A phenylalanine on one strand of the target, an outer membrane beta-barrel protein from Vibrio, lay between the two helices of a 66-residue minibinder and touched both. No experiment entered into this work: all structures and effects on binding were predicted by computation.

Target sequence, possibly one domain of the protein: MNKFKYLTPLLLFFPSFSQASFLVGASIGEQYVDSNNKHIKEKDKISYSGTIGYEFSKYFAIYGELASLGSISIPNQNHYDIKSIGAAVSPQLPLGNIWFFEDNTVYAKLGYHKWDMDINQTKHIYDEDIYWSVGWRSILVGSLYSDLEFSEYKIEKKDYSSLDLSIRELSFGLTYKF

Starting binder: DHDIIDQVMERLRRAIPVLSRALRRVRRRRRESGGGSDPAEALIEKVLAHPLAMAQFALAVLEALD

Predicted complex (target, then binder):
Amino acid sequence: MNKFKYLTPLLLFFPSFSQASFLVGASIGEQYVDSNNKHIKEKDKISYSGTIGYEFSKYFAIYGELASLGSISIPNQNHYDIKSIGAAVSPQLPLGNIWFFEDNTVYAKLGYHKWDMDINQTKHIYDEDIYWSVGWRSILVGSLYSDLEFSEYKIEKKDYSSLDLSIRELSFGLTYKF
Amino acid sequence: DHDIIDQVMERLRRAIPVLSRALRRVRRRRRESGGGSDPAEALIEKVLAHPLAMAQFALAVLEALD
Repeated sequence: MNKFKYLTPLLLFFPSFSQASFLVGASIGEQYVDSNNKHIKEKDKISYSGTIGYEFSKYFAIYGELASLGSISIPNQNHYDIKSIGAAVSPQLPLGNIWFFEDNTVYAKLGYHKWDMDINQTKHIYDEDIYWSVGWRSILVGSLYSDLEFSEYKIEKKDYSSLDLSIRELSFGLTYKF
Repeated sequence: DHDIIDQVMERLRRAIPVLSRALRRVRRRRRESGGGSDPAEALIEKVLAHPLAMAQFALAVLEALD
């Protein structure tokens, strides 16, 4: 029973999140495909996402994300639109002020997403995979922040290892801290 | 992996001219409308200028390390 002695201090730590913040954000970016199948090509390179998050401290947050990752094409077939919903943990490193950039943070995200490929709005292929991001957040004005983020979303159908592709993305976002 | 860093630099090099052109258009419209103090137009300019500056700084750092 000695292990339960340490659980109580951990639980008391969570109620101390008086500096916790909700985060709401949106981003736009450019994606490209990395795949072993050389017939897969990008068609619509524009991606965008909406995020919600909870910053427990300046060192740690969690996120939920809804994204459009653009589209791909395969010769002799029509387009595949790719959408994603995911959740991630986010270690953060606050950096303070750097020259004229104020209130800077570098962060990473590691999470899971459920992705969906919509084939001409008539058929769906879906699975779940990991994704990761690294980013830089800096205050824009008041409680509004700019983000510069690079991400990789894995998109692999479990039953077909030859359909191994990744969507990589550089994005610019706005995040509001409540 | 150096391939990821090269890809980030390539994407930054593509994004900077796009942001720069958009920012110049916003600044021109603001000048042509008499330099109005519209808070929405001021925010739009910052929303373009701030990530542009971040992208330029990130690219400069990565190029210096290369």

That residue, target Phe172, belonged to a largely hydrophobic surface with a polar patch at one edge. Each variant was made from the incumbent, the best design so far, and compared with it. Edits always refer to the binder.

## Variant 1

Q7L replaced a helix 1 glutamine that touched target Tyr32 and hydrogen-bonded to target Arg168. In helix 2, L43Q changed a leucine that grazed target Val141 and Leu144, and F57L shrank a side chain resting against target Trp99, Phe101 and Trp136.

Predicted affinity was much lower, and the binder could not be placed reliably. Losing a hydrogen bond and an aromatic ring together may have been responsible.

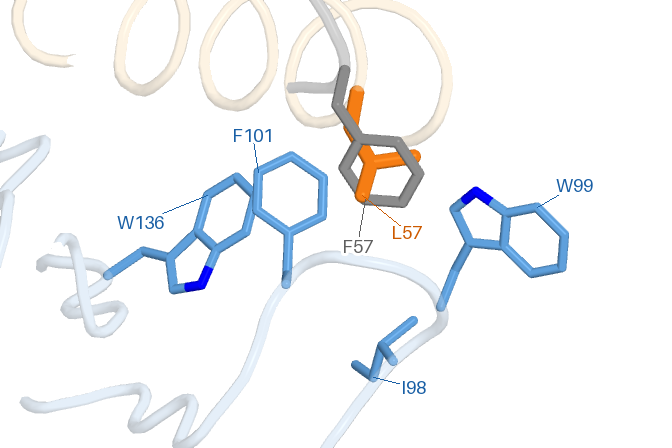
F57L near target Trp99, Phe101 and Trp136, with the old side chain gray, the new one orange and target residues blue. Each close-up shows one of several predicted models, with close polar atoms joined by dashes; some don't hold up in repeat predictions, and the text doesn't count them.

## Variant 2

Helix 1 received V8I, M9K and A15S. Val8 had touched target Phe150, Ala15 had touched target Phe172, and Met9 had no consistent partner.

The combination was predicted to stabilize the complex and became the incumbent. Contact partners were unchanged, leaving the gain unexplained, although isoleucine's extra carbon may have filled the space beside Phe150 better.

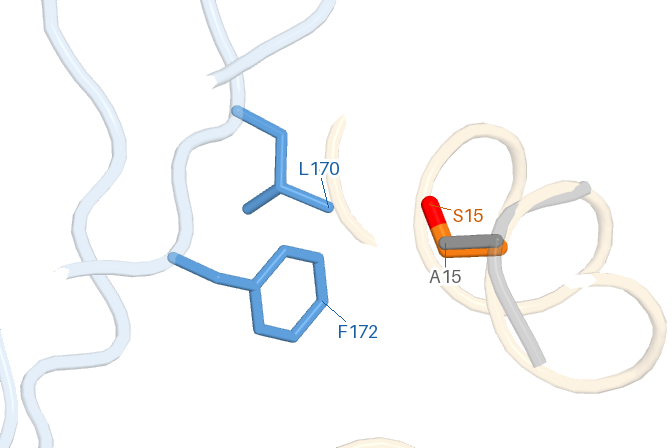
A15S beside target Leu170 and Phe172.

## Variant 3

I4W enlarged a helix 1 residue lying against target Trp132 and Phe150. It came with F57L, at the target's Trp99, Phe101 and Trp136 cluster.

Predicted affinity fell sharply. Trp4 additionally reached target Glu152 and Arg168, Leu57 kept its three partners, and binder His50 gained target Phe101. More contacts did not mean a better fit: the indole may have suited its charged neighbors poorly, or leucine may have covered the cluster less fully.

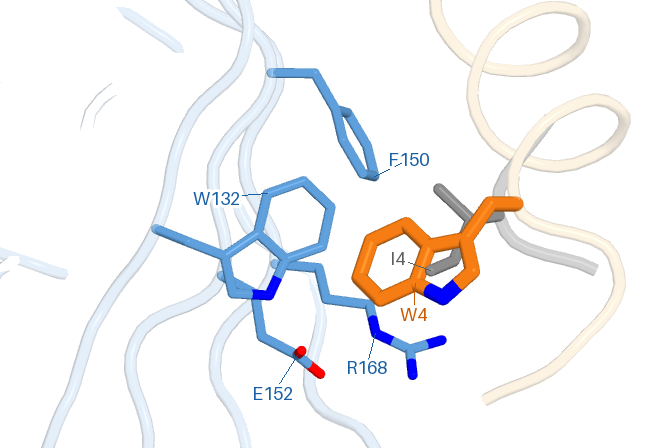
I4W among target Trp132, Phe150, Glu152 and Arg168.

## Variant 4

Q7D altered the glutamine now hydrogen-bonded to target Tyr32 and Arg168. A53L and M54F enlarged helix 2 neighbors that both touched target Phe101, with Met54 also reaching target Trp136, Ser138 and Ser146.

These edits were predicted to destabilize the complex severely, and no dependable binding arrangement emerged. Aspartate may have been too short for glutamine's bonds, or the larger side chains may have crowded the barrel wall.

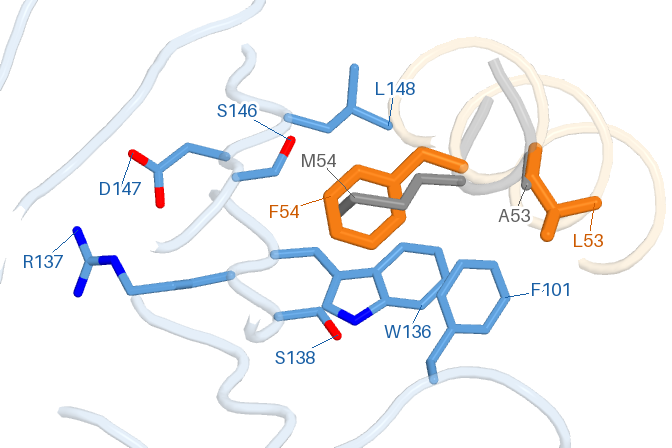
M54F and A53L near target Phe101, Trp136, Ser138 and Ser146.

## Variant 5

R14Y replaced a helix 1 arginine that formed a salt bridge with target Glu30 and lay near the like charge of target Lys45. M54I changed the methionine spanning target Phe101, Trp136 and the two serines.

Predicted affinity was far lower, with the binder's position uncertain. Tyrosine cannot form the salt bridge, and branched isoleucine lacks methionine's flexible reach; either could have mattered.

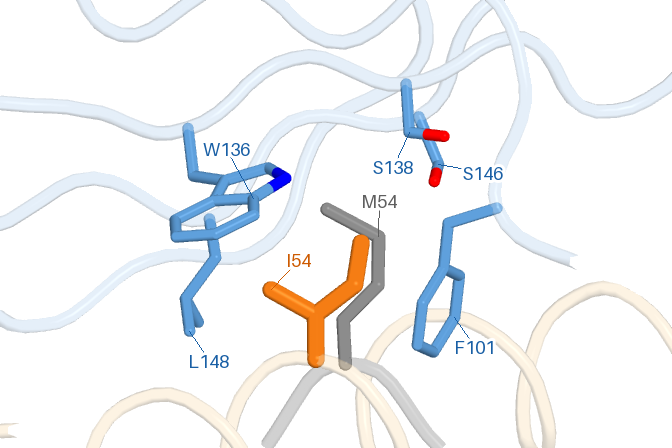
M54I beside target Phe101, Trp136, Ser138 and Ser146.

## Variant 6

L19F put a ring on helix 1 where leucine met target Phe172. K46M changed a helix 2 lysine that only brushed target Leu140 and Val141.

The pair lowered predicted affinity. Phe19 still met Phe172, while Met46 grazed only Leu140. Neither residue found a new partner, and the contacts gave no clear cause for the loss.

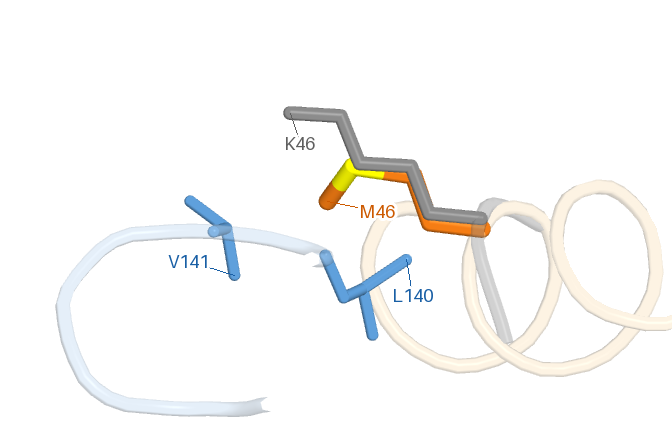
K46M near target Leu140 and Val141.

## Variant 7

Q7N shortened the side chain bonded to target Tyr32 and Arg168. L12F enlarged a helix 1 leucine nestled against target Leu148 and Leu170.

A large destabilization was predicted. Asn7 touched Tyr32 but made neither hydrogen bond. Phe12 kept both partners and binder Met54 gained Leu148, yet binder Ile4 lost target Trp132. Salt bridges from binder Asp3 to target Arg168 and binder Arg14 to target Glu30 also vanished, suggesting that helix 1 had shifted.

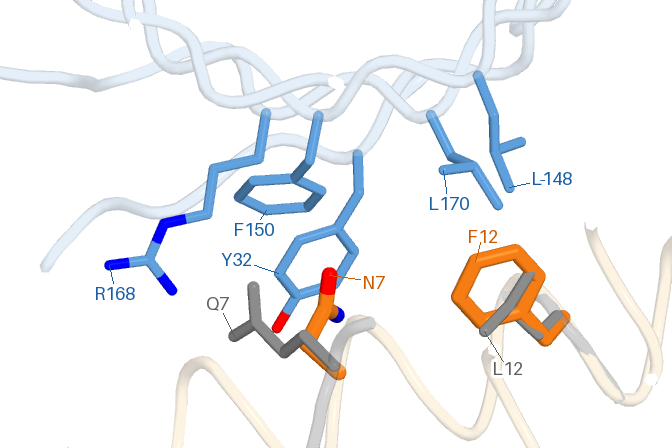
Q7N and L12F with target Tyr32, Leu148, Arg168 and Leu170.

## Variant 8

I4F, L19F and V47L enlarged three hydrophobic residues. Ile4 had touched target Trp132 and Phe150, Leu19 target Phe172, and Val47, in helix 2, target Leu174.

Predicted affinity dropped steeply. All three kept their partners, and binder Arg11 even moved clear of the like charge on target Lys45. The contacts did not explain the result, though added bulk may have hindered close seating.

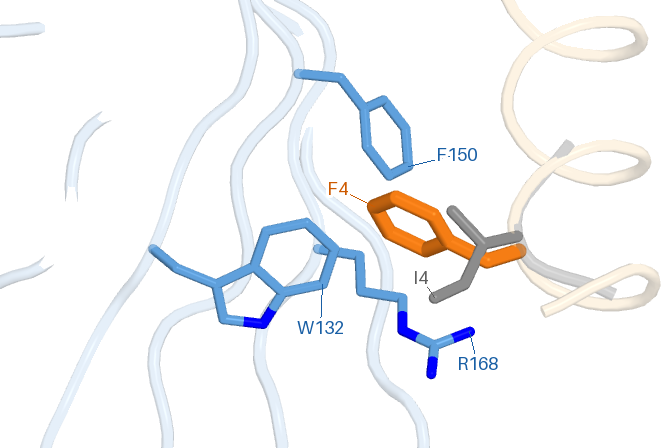
I4F beside target Trp132, Phe150 and Arg168.

## Variant 9

L19F, beside target Phe172, was combined with M54Y and F57I. The original Met54 and Phe57 shared target Phe101 and Trp136.

The complex was predicted to be much less stable, and the binder had no trustworthy placement. Reshaping two residues one helical turn apart plausibly spoiled their joint fit to the aromatic cluster.

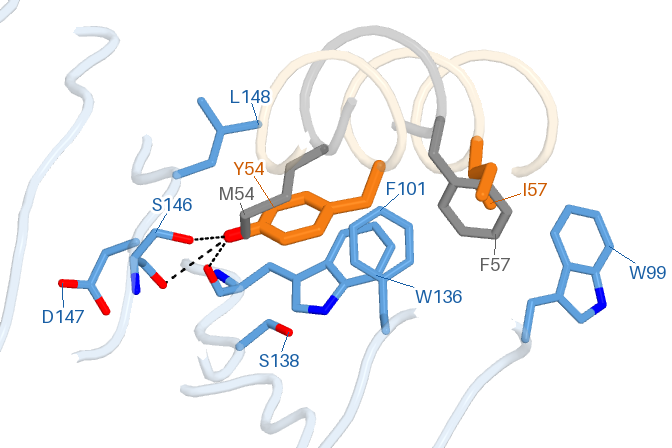
M54Y and F57I near target Trp99, Phe101, Trp136 and Ser146.

## Variant 10

L12I moved the branch point of the side chain touching target Leu148 and Leu170. F57L again removed the ring facing target Trp99, Phe101 and Trp136.

Predicted affinity was lower. Leu57 retained its partners and binder His50 gained Phe101, but Ile12 lost Leu148. Binder Ile4 also lost target Phe150, and binder Asp3 its salt bridge to target Arg168. Branching nearer the backbone may have loosened helix 1.

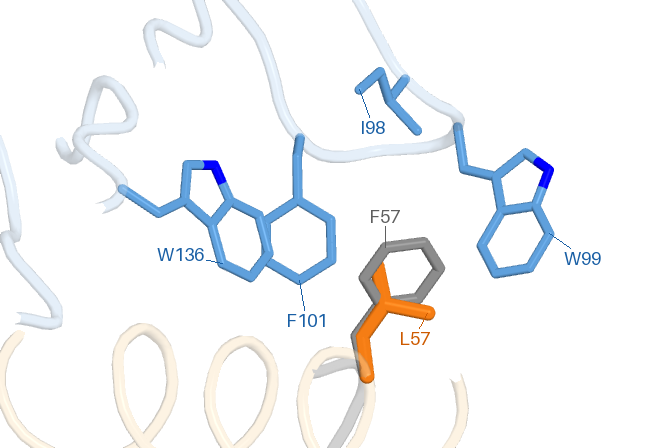
F57L with target Ile98, Trp99, Phe101 and Trp136.

## Variant 11

I4M placed an unbranched chain where isoleucine met target Trp132 and Phe150. F57I changed the residue against target Trp99, Phe101 and Trp136.

Together they were predicted to destabilize the complex greatly. Met4 added target Arg168 and binder His50 added Phe101, but Ile57 no longer reached Trp99. Poorer coverage of the cluster was one possible cause.

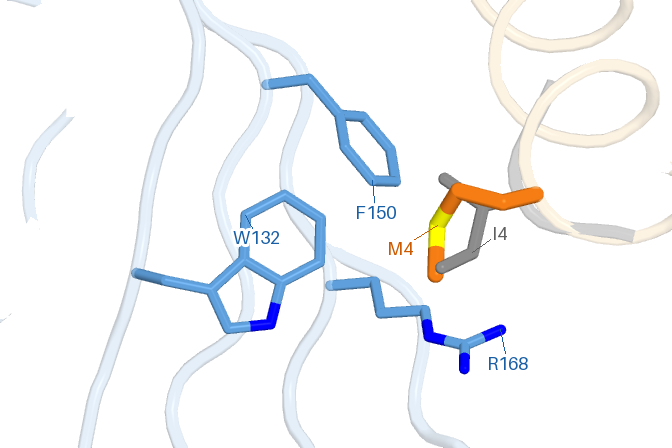
I4M near target Trp132, Phe150 and Arg168.

## Variant 12

L12V and M54V shortened one side chain on each helix. Leu12 had contacted target Leu148 and Leu170, and Met54 target Phe101, Trp136, Ser138 and Ser146.

Predicted affinity was much lower, and no reliable complex was obtained. Valine may have left gaps, and it also favors helices less. Every Met54 replacement had now given this result, though always alongside other edits.

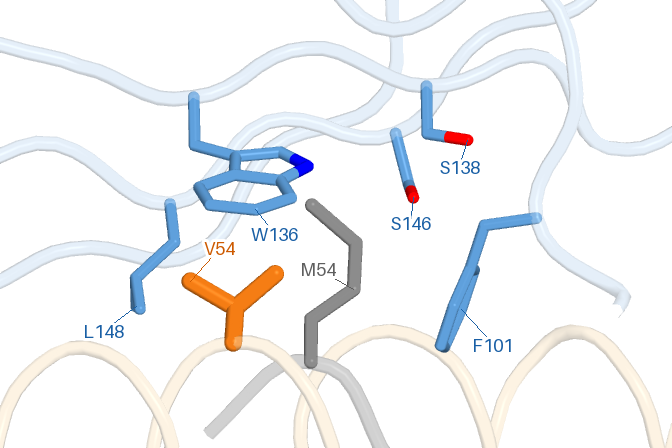
M54V beside target Phe101, Trp136, Ser138 and Ser146.

## Variant 13

I4Y introduced a phenol where isoleucine touched target Trp132 and Phe150. I5V trimmed its neighbor, which had no lasting target contact.

Predicted affinity was higher, and this variant became the incumbent. Tyr4 kept Trp132, gave up Phe150, and hydrogen-bonded to target Glu152 and Arg168; Val5 remained out of contact. The hydroxyl probably helped, since tryptophan, phenylalanine and methionine had made no such bonds, but none of these edits was tested alone.

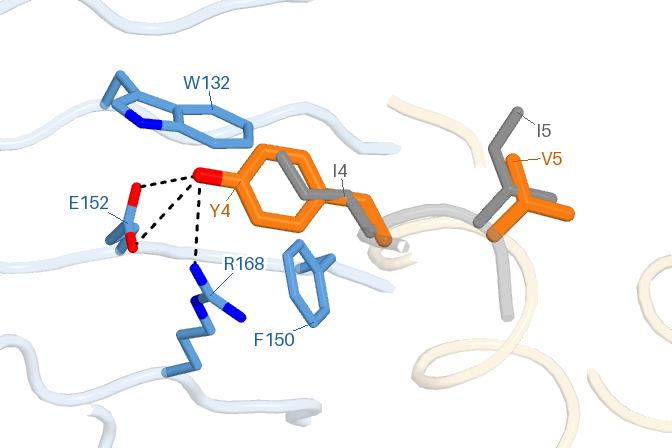
I4Y and I5V near target Trp132, Phe150, Glu152 and Arg168.

## Variant 14

P51S alone replaced a helix 2 proline lying against target Phe172.

The edit was predicted to stabilize the complex and was carried forward. Ser51 still touched Phe172, while binder His50 gained target Phe101 and binder Phe57 regained target Trp99. Removing proline's backbone constraint may have let helix 2 settle closer to the aromatic cluster.

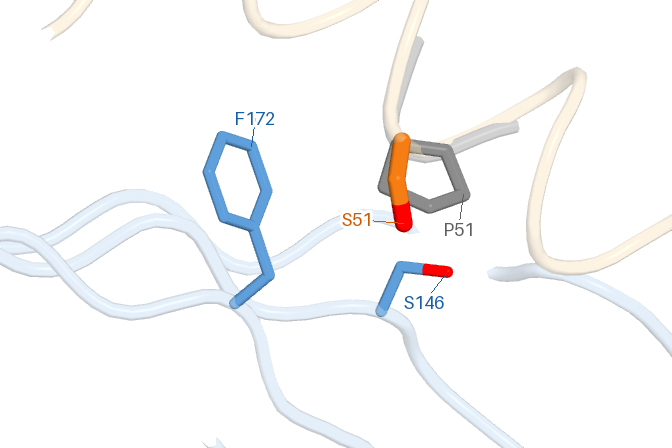
P51S beside target Ser146 and Phe172.

## Variant 15

L19D exchanged the leucine resting on target Phe172 for a charged residue.

Predicted affinity was lower. Asp19 made only marginal contact with the ring, probably because a short carboxylate covers a nonpolar surface poorly and prefers to stay hydrated.

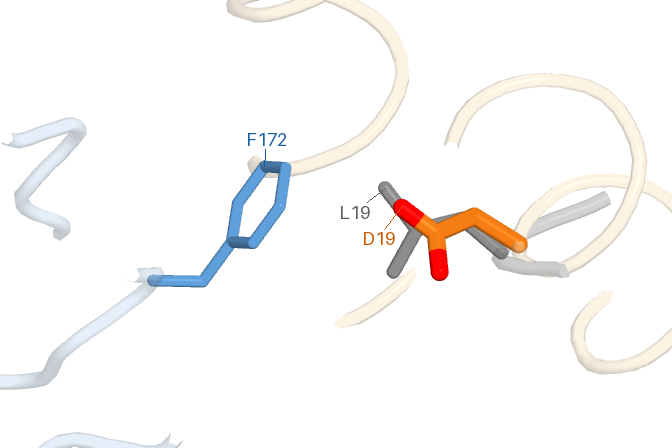
L19D beside target Phe172.

## What the target wants

The best design was variant 14, carrying I4Y, I5V, V8I, M9K, A15S and P51S. Its interface was modelled confidently, and its predicted affinity was far higher than at the start.

Final binder: DHDYVDQIKERLRRSIPVLSRALRRVRRRRRESGGGSDPAEALIEKVLAHSLAMAQFALAVLEALD

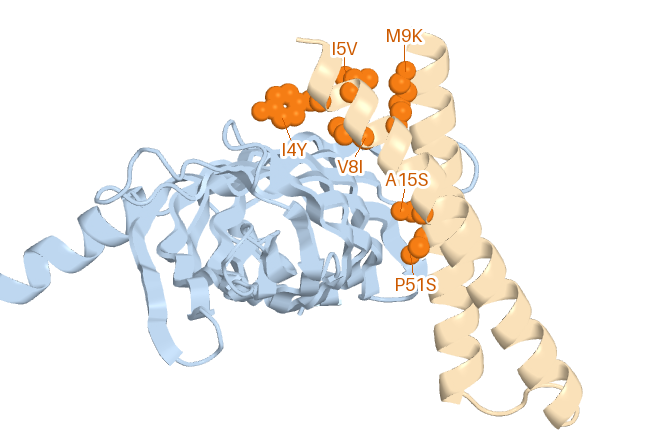
The final complex, with the target pale blue, the binder pale orange and side chains that differ from the start as orange spheres.

At the polar patch, the predictions favored hydrogen-bonding side chains with sufficient reach: binder Tyr4 for target Glu152 and Arg168, and binder Gln7 for target Tyr32 and Arg168. Binder Arg11 and Arg14 supplied positive charge for target Glu30.

Along the strands, they favored aliphatic residues: binder Ile8 at target Phe150, Leu12 at target Leu148 and Leu170, and Val47 at target Leu174. Target Phe172 suited binder Leu19 together with small residues at 15, 51 and 55. The aromatic cluster was best served by flexible Met54 and aromatic Phe57, beside the unedited His50, which hydrogen-bonded to target Ser146 and the backbone of target Ile139.

The predictions argued against aspartate at binder position 19 and proline at 51. Less certainly, because those edits came in groups, they also argued against adding hydrophobic bulk indiscriminately or replacing Gln7, Leu12, Met54 or Phe57.